The target is a DUF1858 domain-containing protein from Candidatus Woesearchaeota, possibly just one domain of it. Its site combines a loop bearing methionine and phenylalanine with a helical surface of nonpolar, polar and acidic side chains.

Target sequence: MKLTKDMLIADIVNDYPYLAEYIMDLGVHCIGCGAAMFETLEQGFLGHGMSDDEIDTIIIELNKIISDHEKK

Starting minibinder, 80 residues: SPPTVEEMIALHERVMAKLVPMLSERNQRRVEQARREIYDRRIREIRRRGGGAENRRELAEFFSSFFESILDLMREDRRQ

The binder's first helix lies against target A10, V13, N14 and P17. Its third reaches from target G34 to E21, M24 and D25, and both helices meet target M37 and F38. Every structure and outcome here is computed, and none comes from a laboratory measurement. Each trial makes replacements in the template, the best binder so far.

Problem 1. Following M22Y and F67L, how does binding compare with the template's?

Solution. It is predicted to be far worse, so the template stays. M22 rests on target P17, and F67 on target V13 and M37. The variant cannot be placed reliably, leaving its contacts unknown. Tyrosine may crowd the proline, or leucine may underfill the ring's space, but the pair does not tell us which.

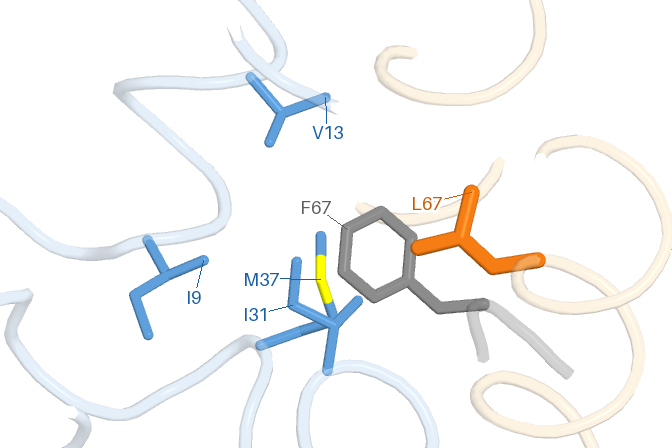
Binder F67L beside target V13 and M37, with the old side chain gray, the new one orange and target residues blue. These views use one predicted model apiece and draw its polar contacts as dashes; the description keeps to bonds found in a majority of the models.

Problem 2. Do K18R and L71A favour or disfavour binding?

Solution. They strongly disfavour predicted binding and are dropped. K18 hydrogen-bonds to the backbone of target N14 and touches target P17, while L71 meets target M24. No dependable arrangement emerges for the variant. Arginine's different bonding geometry or alanine's smaller nonpolar surface could be responsible.

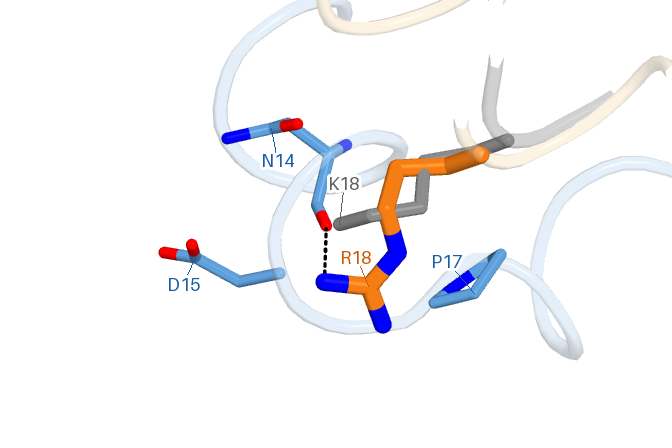
Binder K18R with target N14, D15 and P17.

Problem 3. Do E61D and R78E leave binding intact?

Solution. No, they impair modelled binding, and neither is kept. E61 touches target G34 and shares a backbone hydrogen bond with it, whereas D61 has no lasting contact. R78 forms salt bridges with target E21 and D25, whereas E78 puts a negative charge near target E21. Repulsion is a plausible cause, though the lost loop contact may contribute.

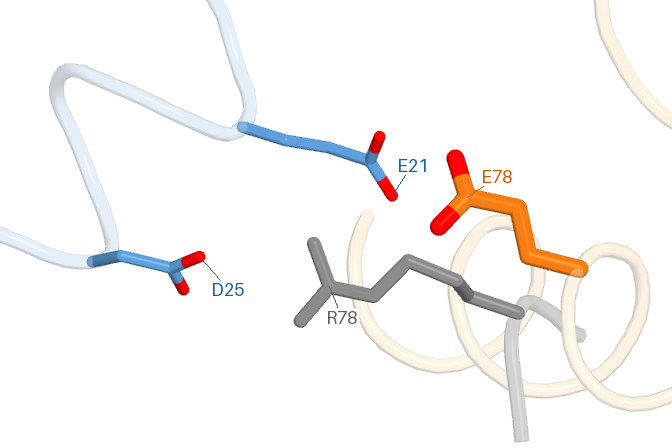
Binder R78E with target E21 and D25.

Problem 4. Is binding worse or better with F63L?

Solution. Better, by prediction, and this variant becomes the template. Both side chains sit against target F38, so leucine may simply fit that ring more comfortably than a second ring does. Elsewhere, binder K18 gains a hydrogen bond to target N14.

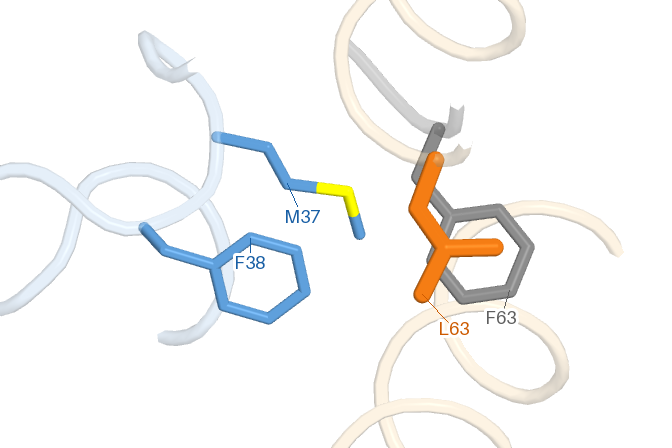
Binder F63L with target M37 and F38.

Problem 5. With H12F and A60K, would the binder hold on more firmly?

Solution. No, it is expected to hold about as firmly, and the template stands. Position 12 touches target M37 either way. A60 only grazes the target loop, while the longer K60 leans on target F38. Perhaps offsetting this, binder E61 loses its contacts with target G34, and binder S64 loses its hydrogen bond to target A36.

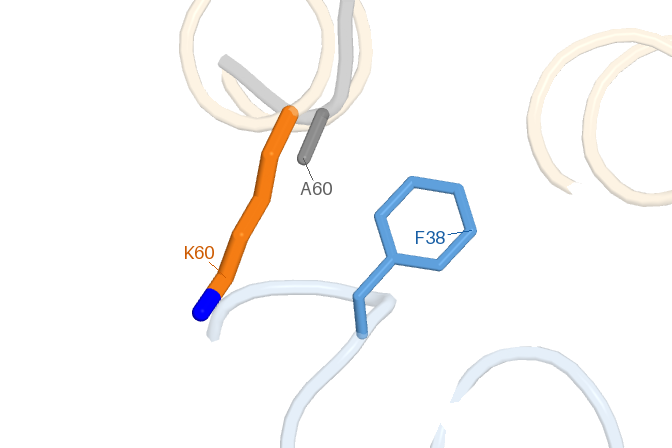
Binder A60K with target F38.

Problem 6. Is there any binding benefit from S64L?

Solution. None. It is a large predicted liability and is discarded. S64 nestles against target G34 and A35 and hydrogen-bonds to the backbone of target A36 and M37. With leucine, the binder's placement becomes uncertain. This lone replacement isolates the position: leucine has no hydroxyl to bond with and is probably too bulky so close to the loop.

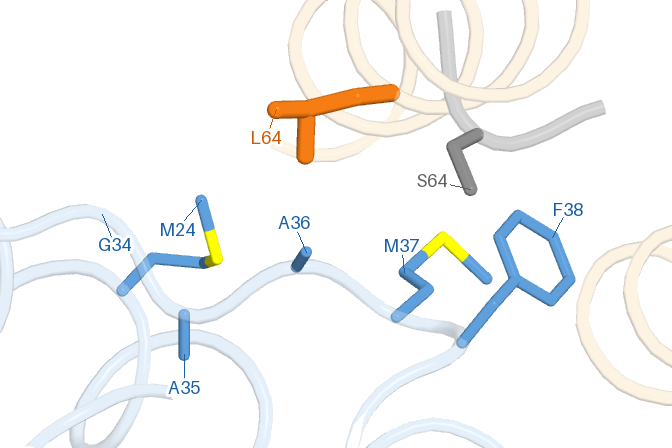
Binder S64L with target G34, A35, A36 and M37.

Problem 7. Following H12F and M74L, how does the binder compare with the template?

Solution. It is predicted to bind comparably, so nothing is carried forward. Phenylalanine keeps histidine's contact with target M37, suggesting that either ring serves. M74 only brushes target A20, and L74 has no regular partner. Binder E61 loses its backbone hydrogen bond to target G34 at no evident cost.

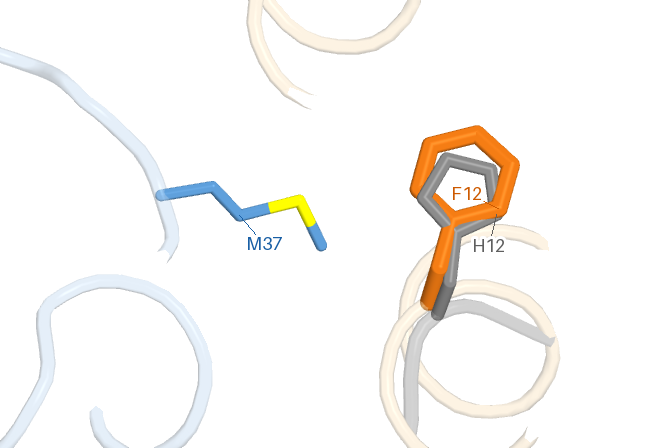
Binder H12F with target M37.

Problem 8. Do L11Y and R75S work for or against binding?

Solution. They work heavily against it in the prediction, and we keep the template. L11 lies on target A10, and R75 on target M24. The variant has no trustworthy bound position. Tyrosine may be too large for leucine's place, or serine too short to stand in for arginine.

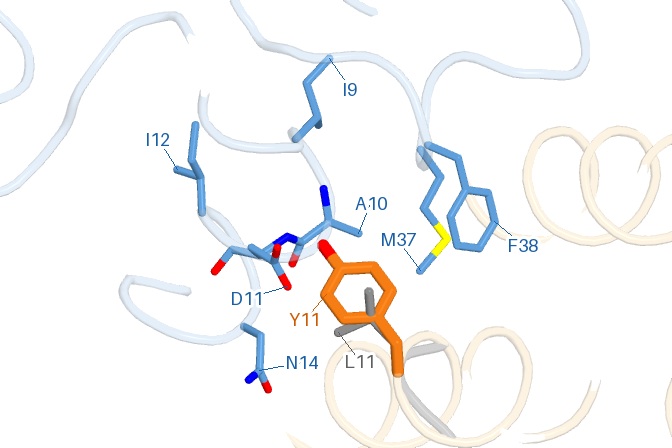
Binder L11Y, with the variant laid onto the earlier design's pose, near target A10, N14 and F38.

Problem 9. Does binding stay intact with S64L and E68F?

Solution. No, computed binding is severely impaired, and the pair is set aside. E68 merely skims target C30 and A36, while S64 bonds to the target loop's backbone. The new contacts cannot be read with confidence. Since S64L alone causes a large loss, we learn little about E68F.

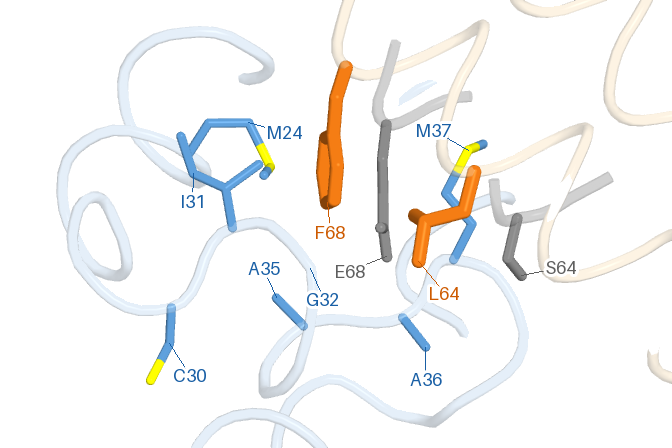
Binder S64L and E68F with target C30, A35, A36 and M37.

Problem 10. Is binding worse or better with E61L and R78N?

Solution. Neither. Predicted binding is about the same, and the template remains. L61 still touches target G34, though without the backbone hydrogen bond. N78 exchanges arginine's salt bridge to target E21 for a hydrogen bond, which suggests that a neutral polar partner can satisfy this acid.

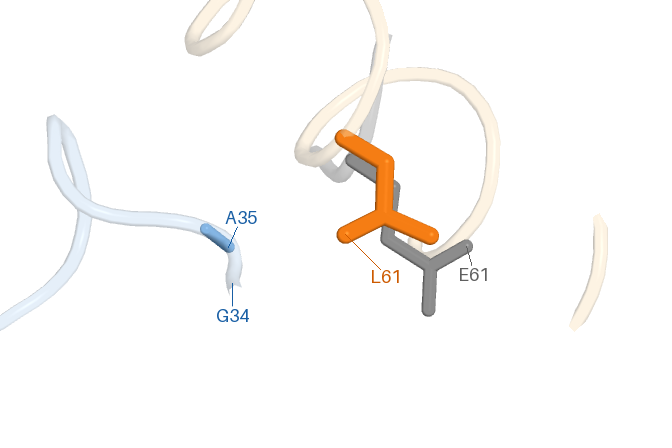
Binder E61L with target G34 and A35.

Problem 11. Would S64M and L71S give a firmer hold?

Solution. No, the expected hold is far weaker, and both are dropped. In the template, S64 bonds to the backbone of target A36 and M37, while L71 scarcely reaches target A20 and M24. The variant finds no convincing placement. Methionine plausibly repeats leucine's difficulty at 64, although a polar serine at 71 may also hurt.

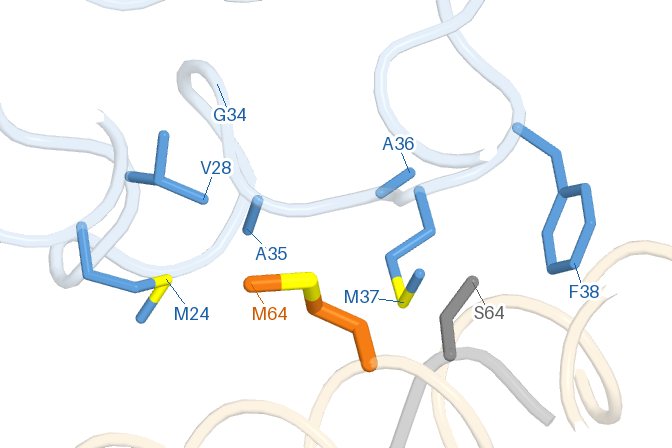
Binder S64M with target G34, A35, A36 and M37.

Problem 12. Do R57Q and L59A bring any binding benefit?

Solution. Yes, a predicted benefit, and both enter the template. Neither position in the third helix makes a consistent target contact before or after, and binder E61 loses its backbone hydrogen bond to target G34. The contacts do not explain this gain.

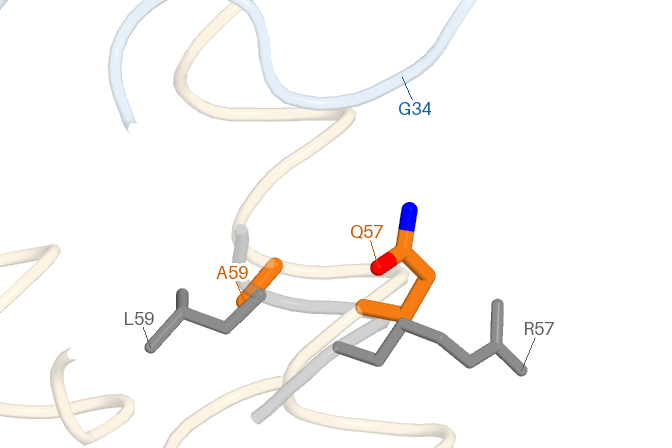
Binder R57Q and L59A with target G34.

Problem 13. Following L63V and R78M, how does binding compare with the template's?

Solution. Modelled binding is worse, so neither is adopted. V63 still meets target F38. M78 touches target E21 but cannot form arginine's salt bridges to target E21 and D25. New contacts from binder V15 to target V13 and from binder A60 to target F38 apparently fail to compensate. The acids may miss their polar partner, though the shorter valine could share the blame.

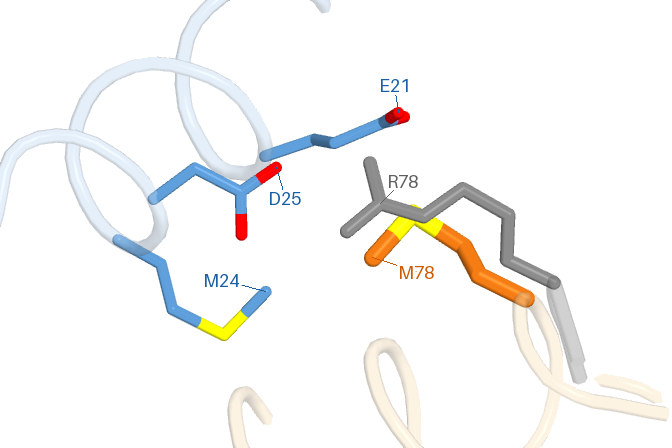
Binder R78M with target E21, M24 and D25.

Problem 14. Do A60M and S64L favour or disfavour binding?

Solution. They greatly disfavour predicted binding, and the template is retained. M60 rests on target F38, which alanine hardly reaches. L64 touches target A36, but serine's hydrogen bonds to the backbone of target A36 and M37 are gone. Binder L11 loses contact with target N14, and binder K18 loses its hydrogen bonds there. Added bulk at the loop may be shifting the first helix too.

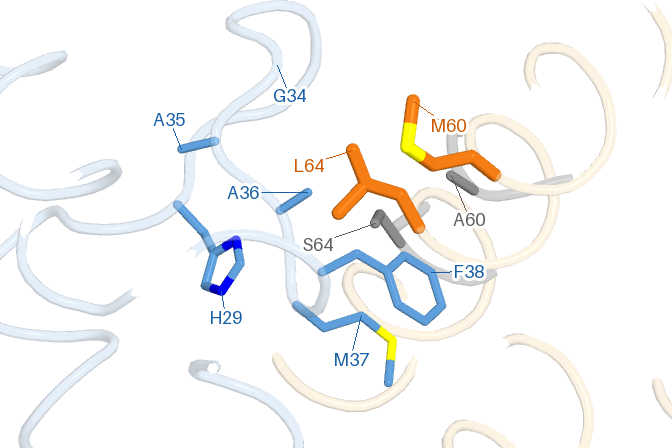
Binder S64L and A60M with target A35, A36, M37 and F38.

Problem 15. Do P3M and L71V leave binding intact?

Solution. Yes, and they improve it in the prediction, so both join the template. P3, in the binder's opening loop, has no stable contact, whereas M3 reaches target F38. L71 touches target M24, whereas V71 meets target A20, E21 and M24. Binder L19, A60 and F67 gain contacts with target A20, F38 and M24 respectively, while binder R75 leaves target M24. Methionine may help cover the ring and valine may let the helix settle closer, but neither can be credited alone.

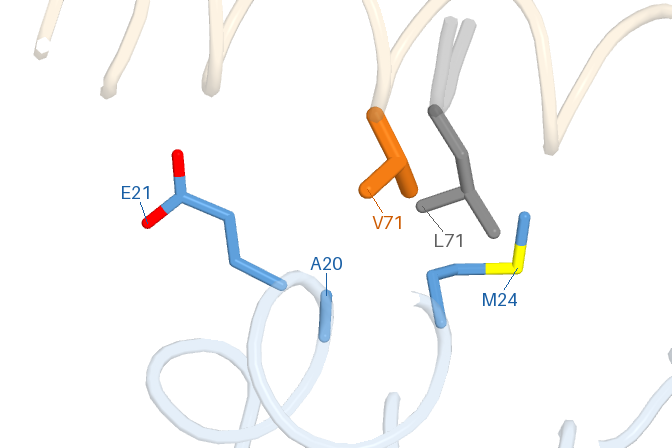
Binder L71V with target A20, E21 and M24.

Problem 16. Is binding worse or better with E61S and F67M?

Solution. Neither. Computed binding hardly changes, and the template stays. S61 retains only a trace of the contact with target G34. M67 keeps target M37 but gives up target V13 and M24, and binder L19 parts from target A20. A flexible nonpolar side chain seems adequate at 67.

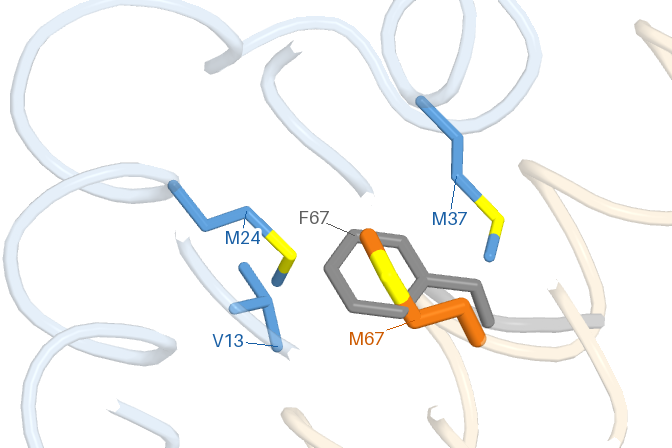
Binder F67M with target V13, M24 and M37.

Problem 17. With R14L, would the binder hold on more firmly?

Solution. No, its predicted hold is much as before, and R14 is kept. Both side chains only graze target N14 from the first helix, so this position probably lies at the rim of the interface. Binder A60 loses contact with target F38 without apparent consequence.

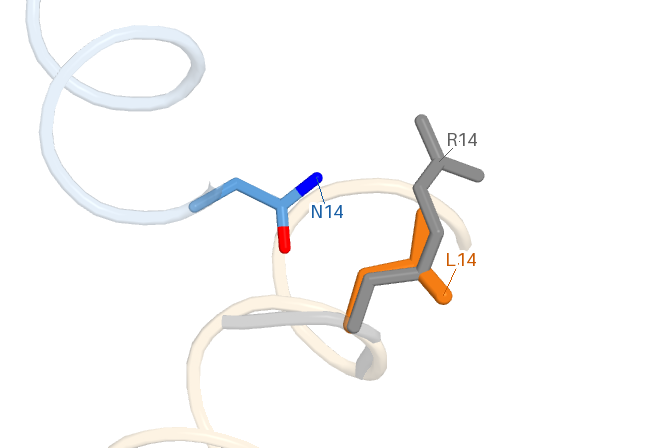
Binder R14L with target N14.

Problem 18. Is there any binding benefit from H12F and M74L on the present template?

Solution. No benefit and no harm are predicted, and they are left out. Position 12 keeps target M37, and position 74 now touches target E21 with either side chain. Binder L19 and A60 lose target A20 and F38 respectively. As in trial 7, similarly sized side chains appear interchangeable here.

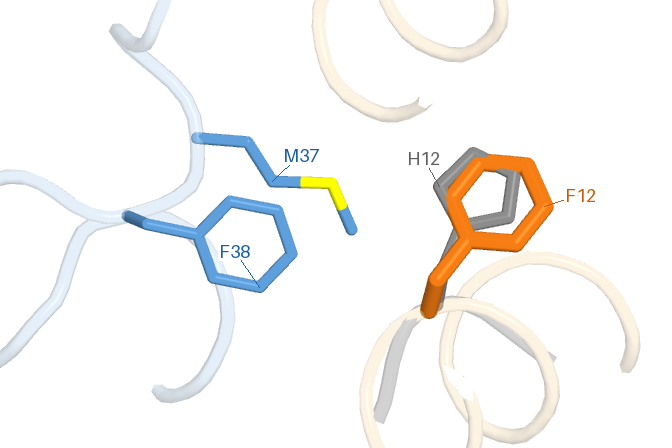
Binder H12F with target M37 and F38.

The best design of the series is the template from trial 15, carrying P3M, R57Q, L59A, F63L and L71V. It is predicted to bind far better than the start, with a confidently modelled interface.

Final sequence: SPMTVEEMIALHERVMAKLVPMLSERNQRRVEQARREIYDRRIREIRRRGGGAENRQEAAEFLSSFFESIVDLMREDRRQ

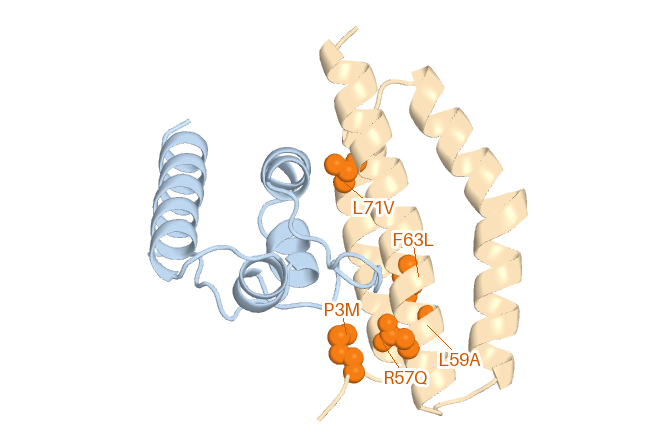
The whole final complex, with the target pale blue, the binder pale orange and side chains that differ from the start as orange spheres.

What, then, does this target want? Most clearly, the predictions favour serine at binder position 64, small enough to approach the target loop and able to hydrogen-bond to its backbone. Every variant with leucine or methionine there fares far worse. Around target F38 they favour nonpolar cover, supplied by binder M3, M8, A60 and L63, with leucine preferred to phenylalanine at 63. Target M37 accepts histidine or phenylalanine at binder position 12, and phenylalanine or methionine at 67.

Along the target's helices, the favoured design keeps binder L11, V15, K18, L19 and M22, with a compact valine at 71. Binder R75 and R78 face the acidic target E21 and D25. Asparagine appears tolerable at 78, while pairs placing glutamate or methionine there lower predicted binding. The predictions also caution against tyrosine at 11 or 22, arginine at 18, leucine at 67, alanine or serine at 71, and serine at 75, though each is seen only alongside another replacement.